Biochemist: The target is the PUA domain of tRNA-guanine(15) transglycosylase from Picrophilus torridus.

Target sequence: GLRVVVDDESGRFNANGYNVFFKFIKSFDTGIIPGNETLVVSEDDDLYAVGKAAVSGIEMYYYKSGVAVKVHEGVN

Starting antibody Fv, numbered sequentially along each chain: VH: EVQLVESGGGLVQPGGSLRLSCATSGYTDDDYYIHWVRQAPGKGLEWVASIDVDDDKTNYNQRFKGRFTISLDKSKRTAYLQMNSLRAEDTAVYYCASNEYDYFDYWGQGTLVTVSS VL: DIQMTQSPSSLSASVGDRVTITCRASQSLSPPMAYLSHWYQQKPGKAPKVLISYVSRLQSGVPSRFSGSGSGTDFTLTISSLQPEDFATYYCQHYDLGRATFGQGTKVEIK

Predicted structure:
């Protein structure tokens, strides 16, 4: 599936159901479009959460604040 | 366009009960919360309760513990606030509000509840 | 629950003044929870509207004279050059997975 990679500190919060903020994204699949089901993962591809992309992958370059992925469910 | 419309406010005696309604329209999925927020005359905003439309999970401001109950009728797209054992200090405008993200982007017009002898 | 303490409770200012309103959380918030603070404007007889989300993100249509900042316990709303339409009451809010807390409000009045 389509992936957004976050730092581990953010990932621990996302695992509890918190949304993914742009500031904590390390990398992402550039093919993402808004509404895509999206996996929130560590750099080692460990799953933290699943959600929906709020913006396209290209837009993730440009935003410095706000939510990038609306989390449906964290793994915890 | 998302819209929220409150109804059910009015005059009620202390110790009485009242049920407020929040009719929602314009959402295309269930991925949002509905909240009740009240404001006493000349006072600030006070969050009362919320319900997650997707899974019916509820949250309450502990100040209203046991007296106020939020519920949802998905078929009517309407949330309710059941208020029991009303006191004069419950006199307020009651707003419903909603959020898809982490802030309240839609609000109704408010409905006035007056608790007085 | 996080409590939000807002100051001042009211202020009088002239058109053109720089105005700063502060909001303090009852406990220190680390990212990402620190970003779950928002600012609302309310005019008499109307429902509030969100001005700033996630500490510093200006909502669509909000003039650039509004800005937000903060971290940890302290969050601020600044109006760099107050305009007549900015005389209103402002509220901070913390939001946490379906639960919300508002500050008590700051009424900004014309001097």
């Amino acid at each position: 599936g389509l992936r957004v990679v976050v730092d581990d500190e953010s990932g621990r919060f996302n695992a509890n159901g918190y949304n993914v903020f742009f500031k904590f994204i390390k990398s992402f699949d550039t093919g993402i479009i808004p509404g895509n089901e999206t996996l929130v993962v560590s750099e080692d591809d460990d799953l933290y959460a699943v959600g929906k992309a709020a913006v396209s992958g290209i837009e993730m370059y440009y935003y410095k604040s706000g939510v990038a992925v609306k989390v449906h469910e964290g793994v915890n | 366009e998302v819209q929220l419309v409150e109804s059910g406010g009015g005059l009620v005696q202390p110790g009485g009960s009242l049920r407020l309604s929040c009719a929602t329209s314009g959402y295309t999925d269930d991925d949002y919360y509905i909240h009740w927020v009240r404001q006493a005359p000349g006072k600030g905003l006070e969050w009362v309760a919320s319900i997650d439309v997707d899974d019916d999970k509820t949250n309450y401001n502990q100040r209203f513990k046991g007296r106020f109950t939020i519920s949802l009728d998905k078929s009517k797209r309407t949330a309710y606030l059941q208020m029991n054992s009303l006191r004069a200090e419950d006199t307020a405008v009651y707003y419903c509000a909603s959020n898809e993200y982490d802030y309240f982007d839609y609000w109704g017009q408010g409905t006035l509840v007056t608790v007085s002898s | 629950d996080i409590q939000m303490t807002q100051s001042p409770s009211s202020l009088s200012a002239s058109v053109g003044d720089r105005v700063t309103i502060t909001c303090r959380a009852s406990q220190s918030l680390s990212p990402p929870m620190a970003y779950l603070s928002h600012w609302y404007q309310q005019k008499p007889g109307k429902a509030p509207k969100v001005l700033i989300s996630y500490v510093s993100r200006l909502q669509s249509g909000v003039p650039s004279r509004f800005s937000g900042s903060g971290s940890g316990t302290d969050f601020t709303l600044t109006i760099s050059s107050l305009q007549p339409e900015d005389f209103a009451t402002y509220y901070c809010q913390h939001y946490d997975l379906g639960r919300a807390t508002f500050g008590q409000g700051t009424k900004v009045e014309i001097k």

Structural biologist: All structures and effects here come from computational predictions of the binding interface, not from measurements.

Biochemist: What does H:Y101N do, in the antibody's CDR-H3?

Structural biologist: It is predicted to impair binding. H:Tyr101 lies against the target's Ala54, Val67 and Lys70, whereas asparagine only grazes Lys70. L:Tyr54 also loses target Gly66. A short polar side chain probably cannot cover this patch as a ring does. Tyrosine stays.

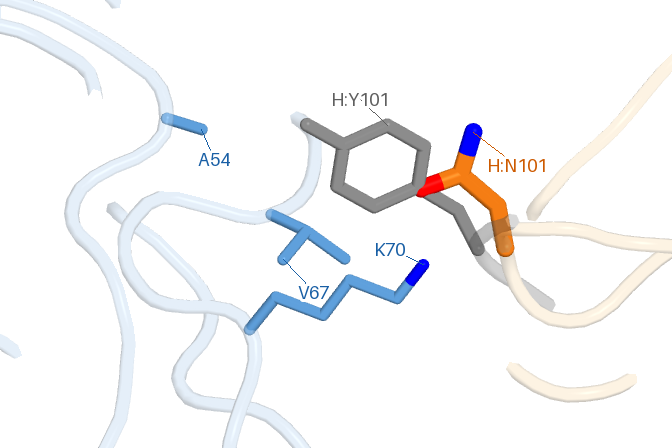
H:Y101N beside Ala54, Val67 and Lys70, with the old side chain gray, the new one orange and target residues blue. Throughout, dashed lines are the polar contacts of just the one model drawn; only those that persist from model to model count as bonds in the text.

Biochemist: And H:E100G with L:Y54V?

Structural biologist: The pair comes out behind in the prediction. Glycine keeps H:Glu100's backbone hydrogen bond to target Lys70. In CDR-L2, valine retains target Phe21 and Gly66 but loses Val67, perhaps through shorter reach. New contacts elsewhere, including a salt bridge from H:Asp29 to target Lys52, don't rescue the mutant, and both edits are dropped.

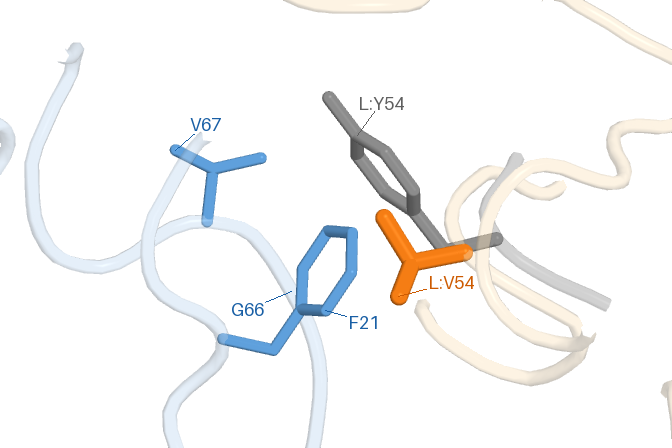
L:Y54V with target Phe21, Gly66 and Val67.

Biochemist: How about H:Y101K with L:L36S?

Structural biologist: That is predicted to be severely damaging, with no reliable bound structure. Lysine would put positive charge near target Lys70, while serine removes the CDR-L1 leucine resting on target Tyr18 and Phe21. Either could be responsible; neither is kept.

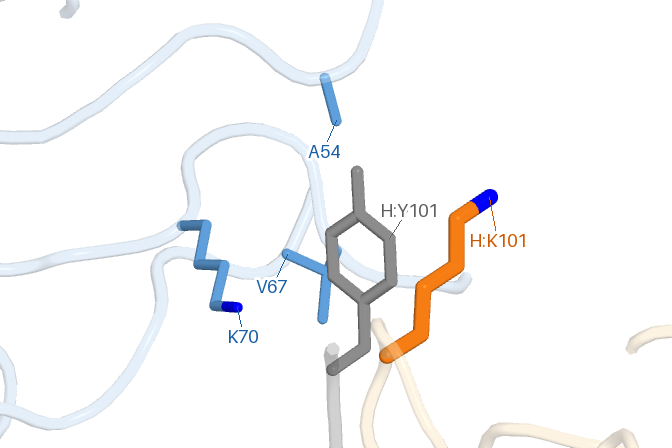
H:Y101K with target Ala54, Val67 and Lys70.

Biochemist: What happens with L:P32S, in CDR-L1?

Structural biologist: It is predicted to improve binding, giving a new best design so far. Proline touches target Phe13 and Phe21. Serine gives up Phe21 but hydrogen-bonds to Glu9, on a target helix, through both backbone and side chain, which proline cannot do. L:Ser30 and L:Pro31 also engage Glu9. These gains apparently outweigh the losses, which include H:Tyr101's contact with target Ala54.

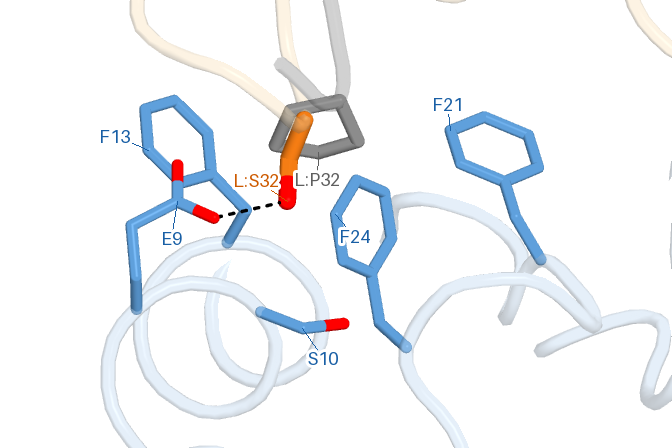
L:P32S with target Glu9, Phe13 and Phe21.

Biochemist: On that background, what about H:Y101N with L:Y54P?

Structural biologist: The mutant falls far behind in the prediction and is discarded. Its placement is uncertain, but it removes two rings that meet target Val67, and proline may also distort CDR-L2.

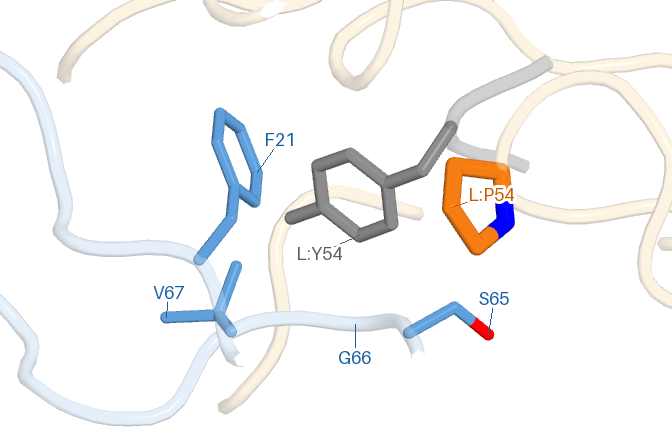
L:Y54P with target Phe21, Gly66 and Val67.

Biochemist: And L:S32P with L:S37V?

Structural biologist: Together they are predicted to impair binding. Proline regains target Phe21, but the loop's contacts with target Glu9 disappear. Neither residue at L:37 touches the target steadily, so undoing the Glu9 bonds is the likelier cause. Both serines stay.

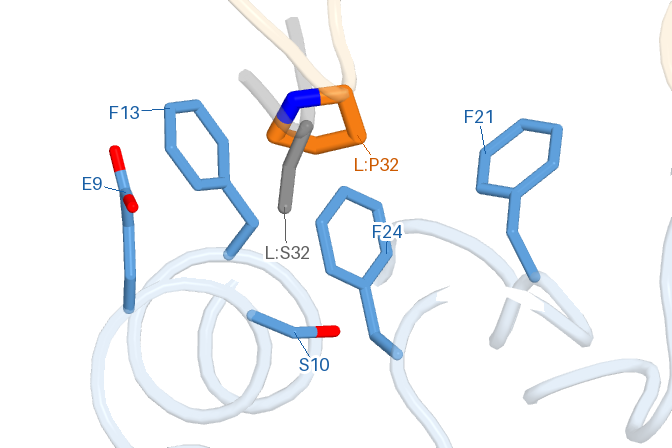
L:S32P with target Glu9, Phe13 and Phe21.

Biochemist: What does L:Y35M do?

Structural biologist: It is predicted to impair binding greatly, and is set aside. This CDR-L1 tyrosine leans on target Phe21 and Lys23. With methionine, the complex is too uncertain to show what goes wrong.

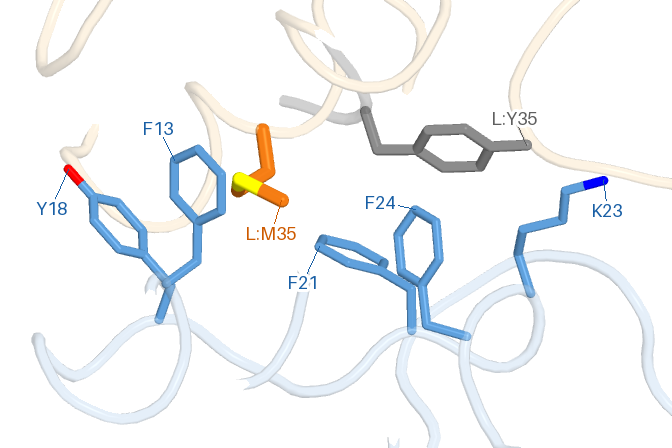
L:Y35M with target Phe21, Lys23 and Phe24.

Biochemist: How does H:Y101H with L:Y54V fare?

Structural biologist: It comes out far behind in the prediction, without a dependable binding position. Both tyrosines beside target Val67 become smaller residues, plausibly leaving that loop poorly covered. We keep the tyrosines.

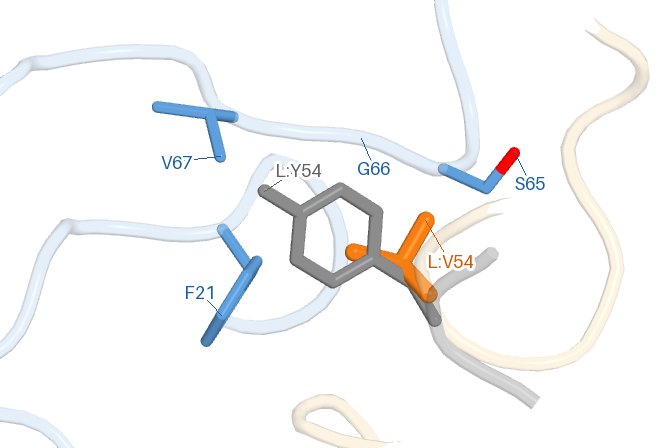
L:Y54V with target Phe21, Gly66 and Val67.

Biochemist: What about H:Y101M with H:D102T?

Structural biologist: Those are predicted to be very damaging and aren't retained. The model cannot place the antibody convincingly. CDR-H3 gives up both its ring against target Val67 and Lys70 and the aspartate that hydrogen-bonds to target Asn19, so I can't separate the effects.

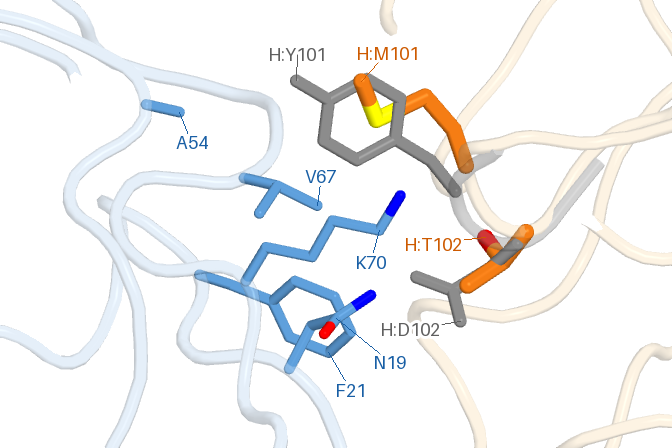
H:Y101M and H:D102T laid onto the earlier design's pose, near target Asn19, Val67 and Lys70.

Biochemist: In CDR-L3, what do L:D96S and L:L97E do?

Structural biologist: They are predicted to impair binding sharply, so both are dropped. L:Asp96 hydrogen-bonds to target Tyr18, and both original residues nestle against it. No trustworthy complex emerges, but serine may be too short for that bond, and glutamate puts charge where leucine offers a nonpolar surface.

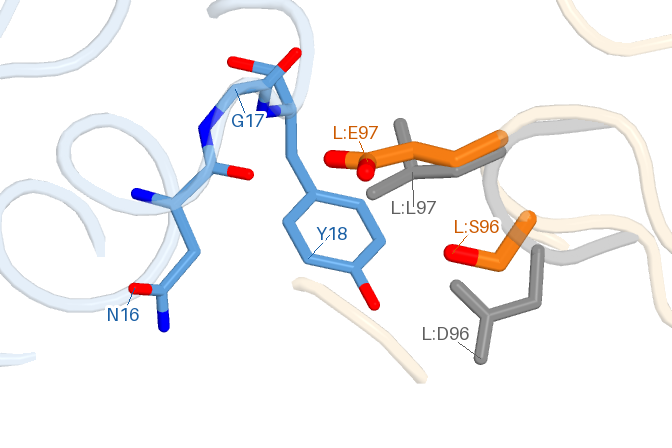
L:D96S and L:L97E laid onto the earlier design's pose, near target Asn16, Gly17 and Tyr18.

Biochemist: And L:Y54W with L:R57T?

Structural biologist: That pair is predicted to be tolerated, with about the same result. Tryptophan preserves contact with target Phe21, Gly66 and Val67, suggesting room for a larger ring. Threonine hydrogen-bonds to target Ser65, which arginine simply rests against. The best design so far stands.

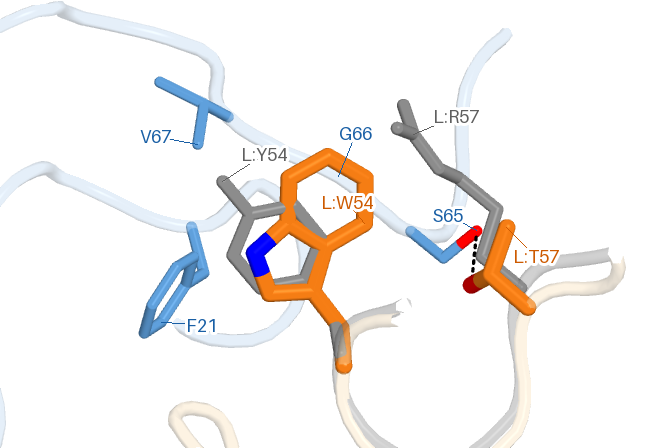
L:Y54W and L:R57T with target Phe21, Ser65, Gly66 and Val67.

Biochemist: What about L:D96Y?

Structural biologist: It lands far behind in the prediction, with no credible bound arrangement. Tyrosine may crowd the site or disrupt the hydrogen bond to target Tyr18. As a lone edit, it shows that the prediction is sensitive to this position. Aspartate stays.

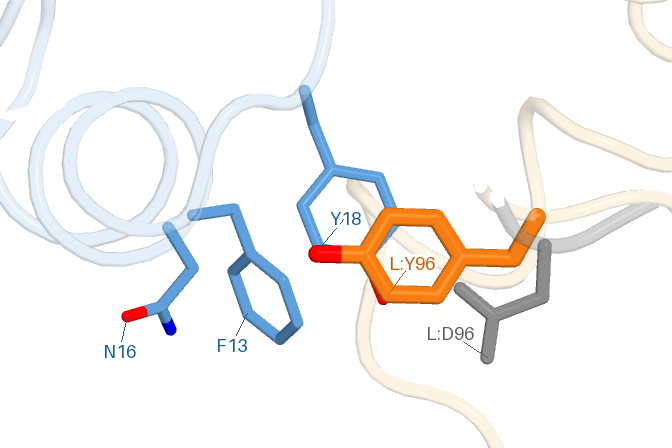
L:D96Y laid onto the earlier design's pose, near target Phe13, Asn16 and Tyr18.

Biochemist: How about H:Y101H with L:Y54N?

Structural biologist: The combination is predicted to be highly damaging. Histidine keeps target Val67 but loses Lys70, while asparagine only brushes Phe21. H:Asp102 also trades its hydrogen bond to target Asn19 for contact with Phe21. Smaller polar residues seem to fill this region poorly, and neither is kept.

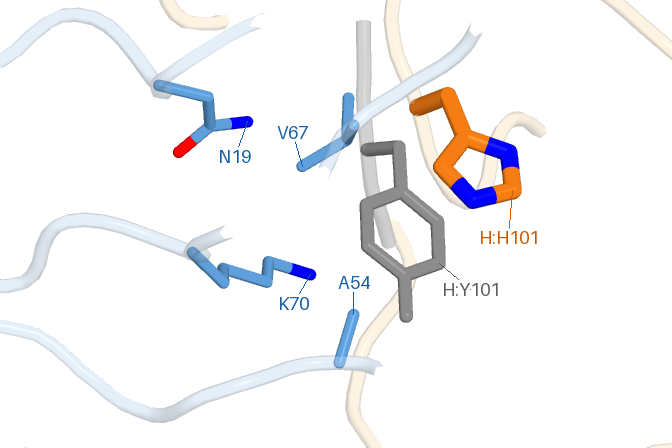
H:Y101H with target Asn19, Ala54, Val67 and Lys70.

Biochemist: And H:Y101F?

Structural biologist: It is predicted to leave binding essentially unchanged. Phenylalanine holds target Val67 and Lys70 and adds Ala54, so the hydroxyl appears dispensable. Without a clear gain, it isn't adopted here.

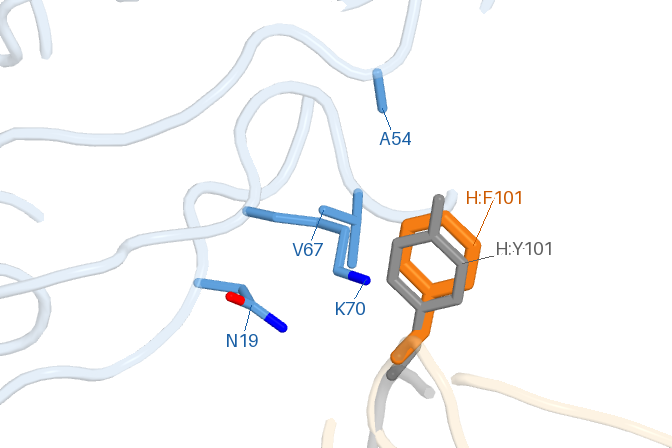
H:Y101F with target Ala54, Val67 and Lys70.

Biochemist: What if H:Y101F is paired with L:Y35M?

Structural biologist: The pair comes out ahead in the prediction and becomes the best design so far. H:Phe101 again covers target Ala54, Val67 and Lys70. L:Met35 keeps target Phe21 and exchanges Lys23 for Phe24, a reasonable setting for a flexible nonpolar chain. Yet separately, the phenylalanine is predicted to be neutral and the methionine very damaging. The contacts don't explain why they work together.

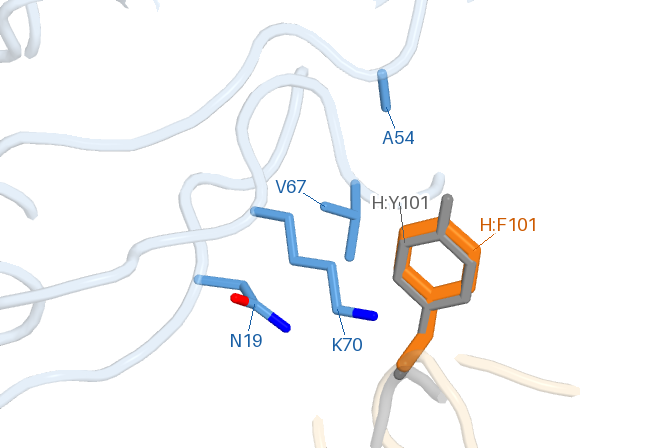
H:Y101F with target Asn19, Ala54, Val67 and Lys70.

Biochemist: From there, what do H:Y33E and L:Y54F do?

Structural biologist: They are predicted to be advantageous, and both carry forward. L:Phe54 keeps tyrosine's contacts with target Phe21, Gly66 and Val67. H:33, in CDR-H1, has no consistent target contact before or after, and H:Phe101 loses target Ala54. Nothing there accounts for the gain, so neither edit gets individual credit.

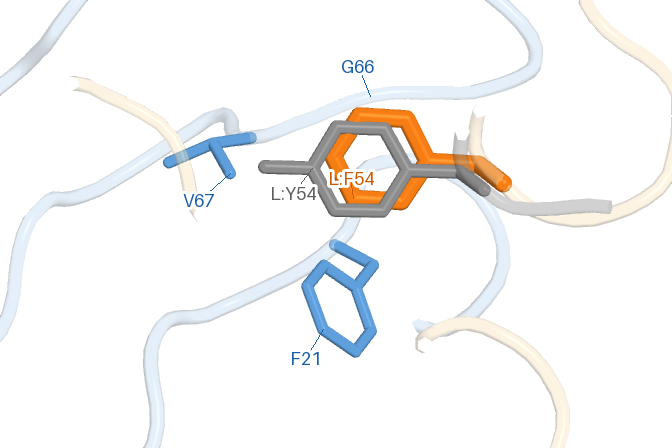
L:Y54F with target Phe21, Gly66 and Val67.

Biochemist: And H:D31L, in CDR-H1?

Structural biologist: It is predicted to impair binding severely. In the best design so far, H:Asp31 forms salt bridges with Lys52 and Lys70 on the target's strands, plus a backbone hydrogen bond to Lys70. Leucine makes no lasting contact, probably because it cannot pair with those charges. H:Tyr32 picks up target Asn19 and Lys70 without making up the loss. Aspartate stays.

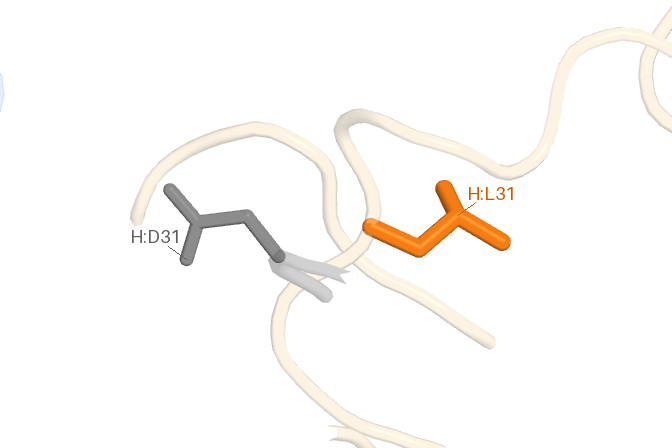
H:D31L, with the old binder laid onto the new pose and no target residue close enough to draw.

Biochemist: Which design is best overall?

Structural biologist: The one carrying H:Y33E, H:Y101F, L:P32S, L:Y35M and L:Y54F. It comes out far ahead of the start in the prediction, with a confidently modelled interface.

Final sequence: VH: EVQLVESGGGLVQPGGSLRLSCATSGYTDDDYEIHWVRQAPGKGLEWVASIDVDDDKTNYNQRFKGRFTISLDKSKRTAYLQMNSLRAEDTAVYYCASNEFDYFDYWGQGTLVTVSS VL: DIQMTQSPSSLSASVGDRVTITCRASQSLSPSMAMLSHWYQQKPGKAPKVLISFVSRLQSGVPSRFSGSGSGTDFTLTISSLQPEDFATYYCQHYDLGRATFGQGTKVEIK

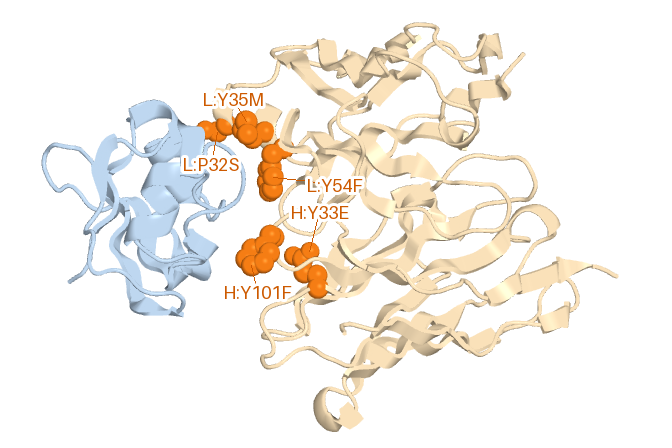
The whole final complex, with the target pale blue, the binder pale orange and side chains that differ from the start as orange spheres.

Biochemist: So what does this target want from a binder?

Structural biologist: The predictions favor large aromatic rings at H:101 and L:54, around target Val67; phenylalanine serves at both. They favor aspartate at H:31 for the target's Lys52 and Lys70, serine at L:32 to donate hydrogen bonds to its Glu9, and aspartate at L:96 for its Tyr18.

Nonpolar L:Met33, L:Met35, L:Leu36 and L:Leu97 cover the target's aromatic patch of Phe13, Tyr18, Phe21 and Phe24, though L:Met35 is favored only alongside H:Phe101. H:Asp102 and the backbone of H:Glu100 add hydrogen bonds to target Asn19 and Lys70.

The predictions argue against replacing the two rings with small or strongly polar residues, restoring proline at L:32, or putting leucine at H:31 or tyrosine at L:96. Several of these preferences rest on paired edits, so they are less certain than those from single changes.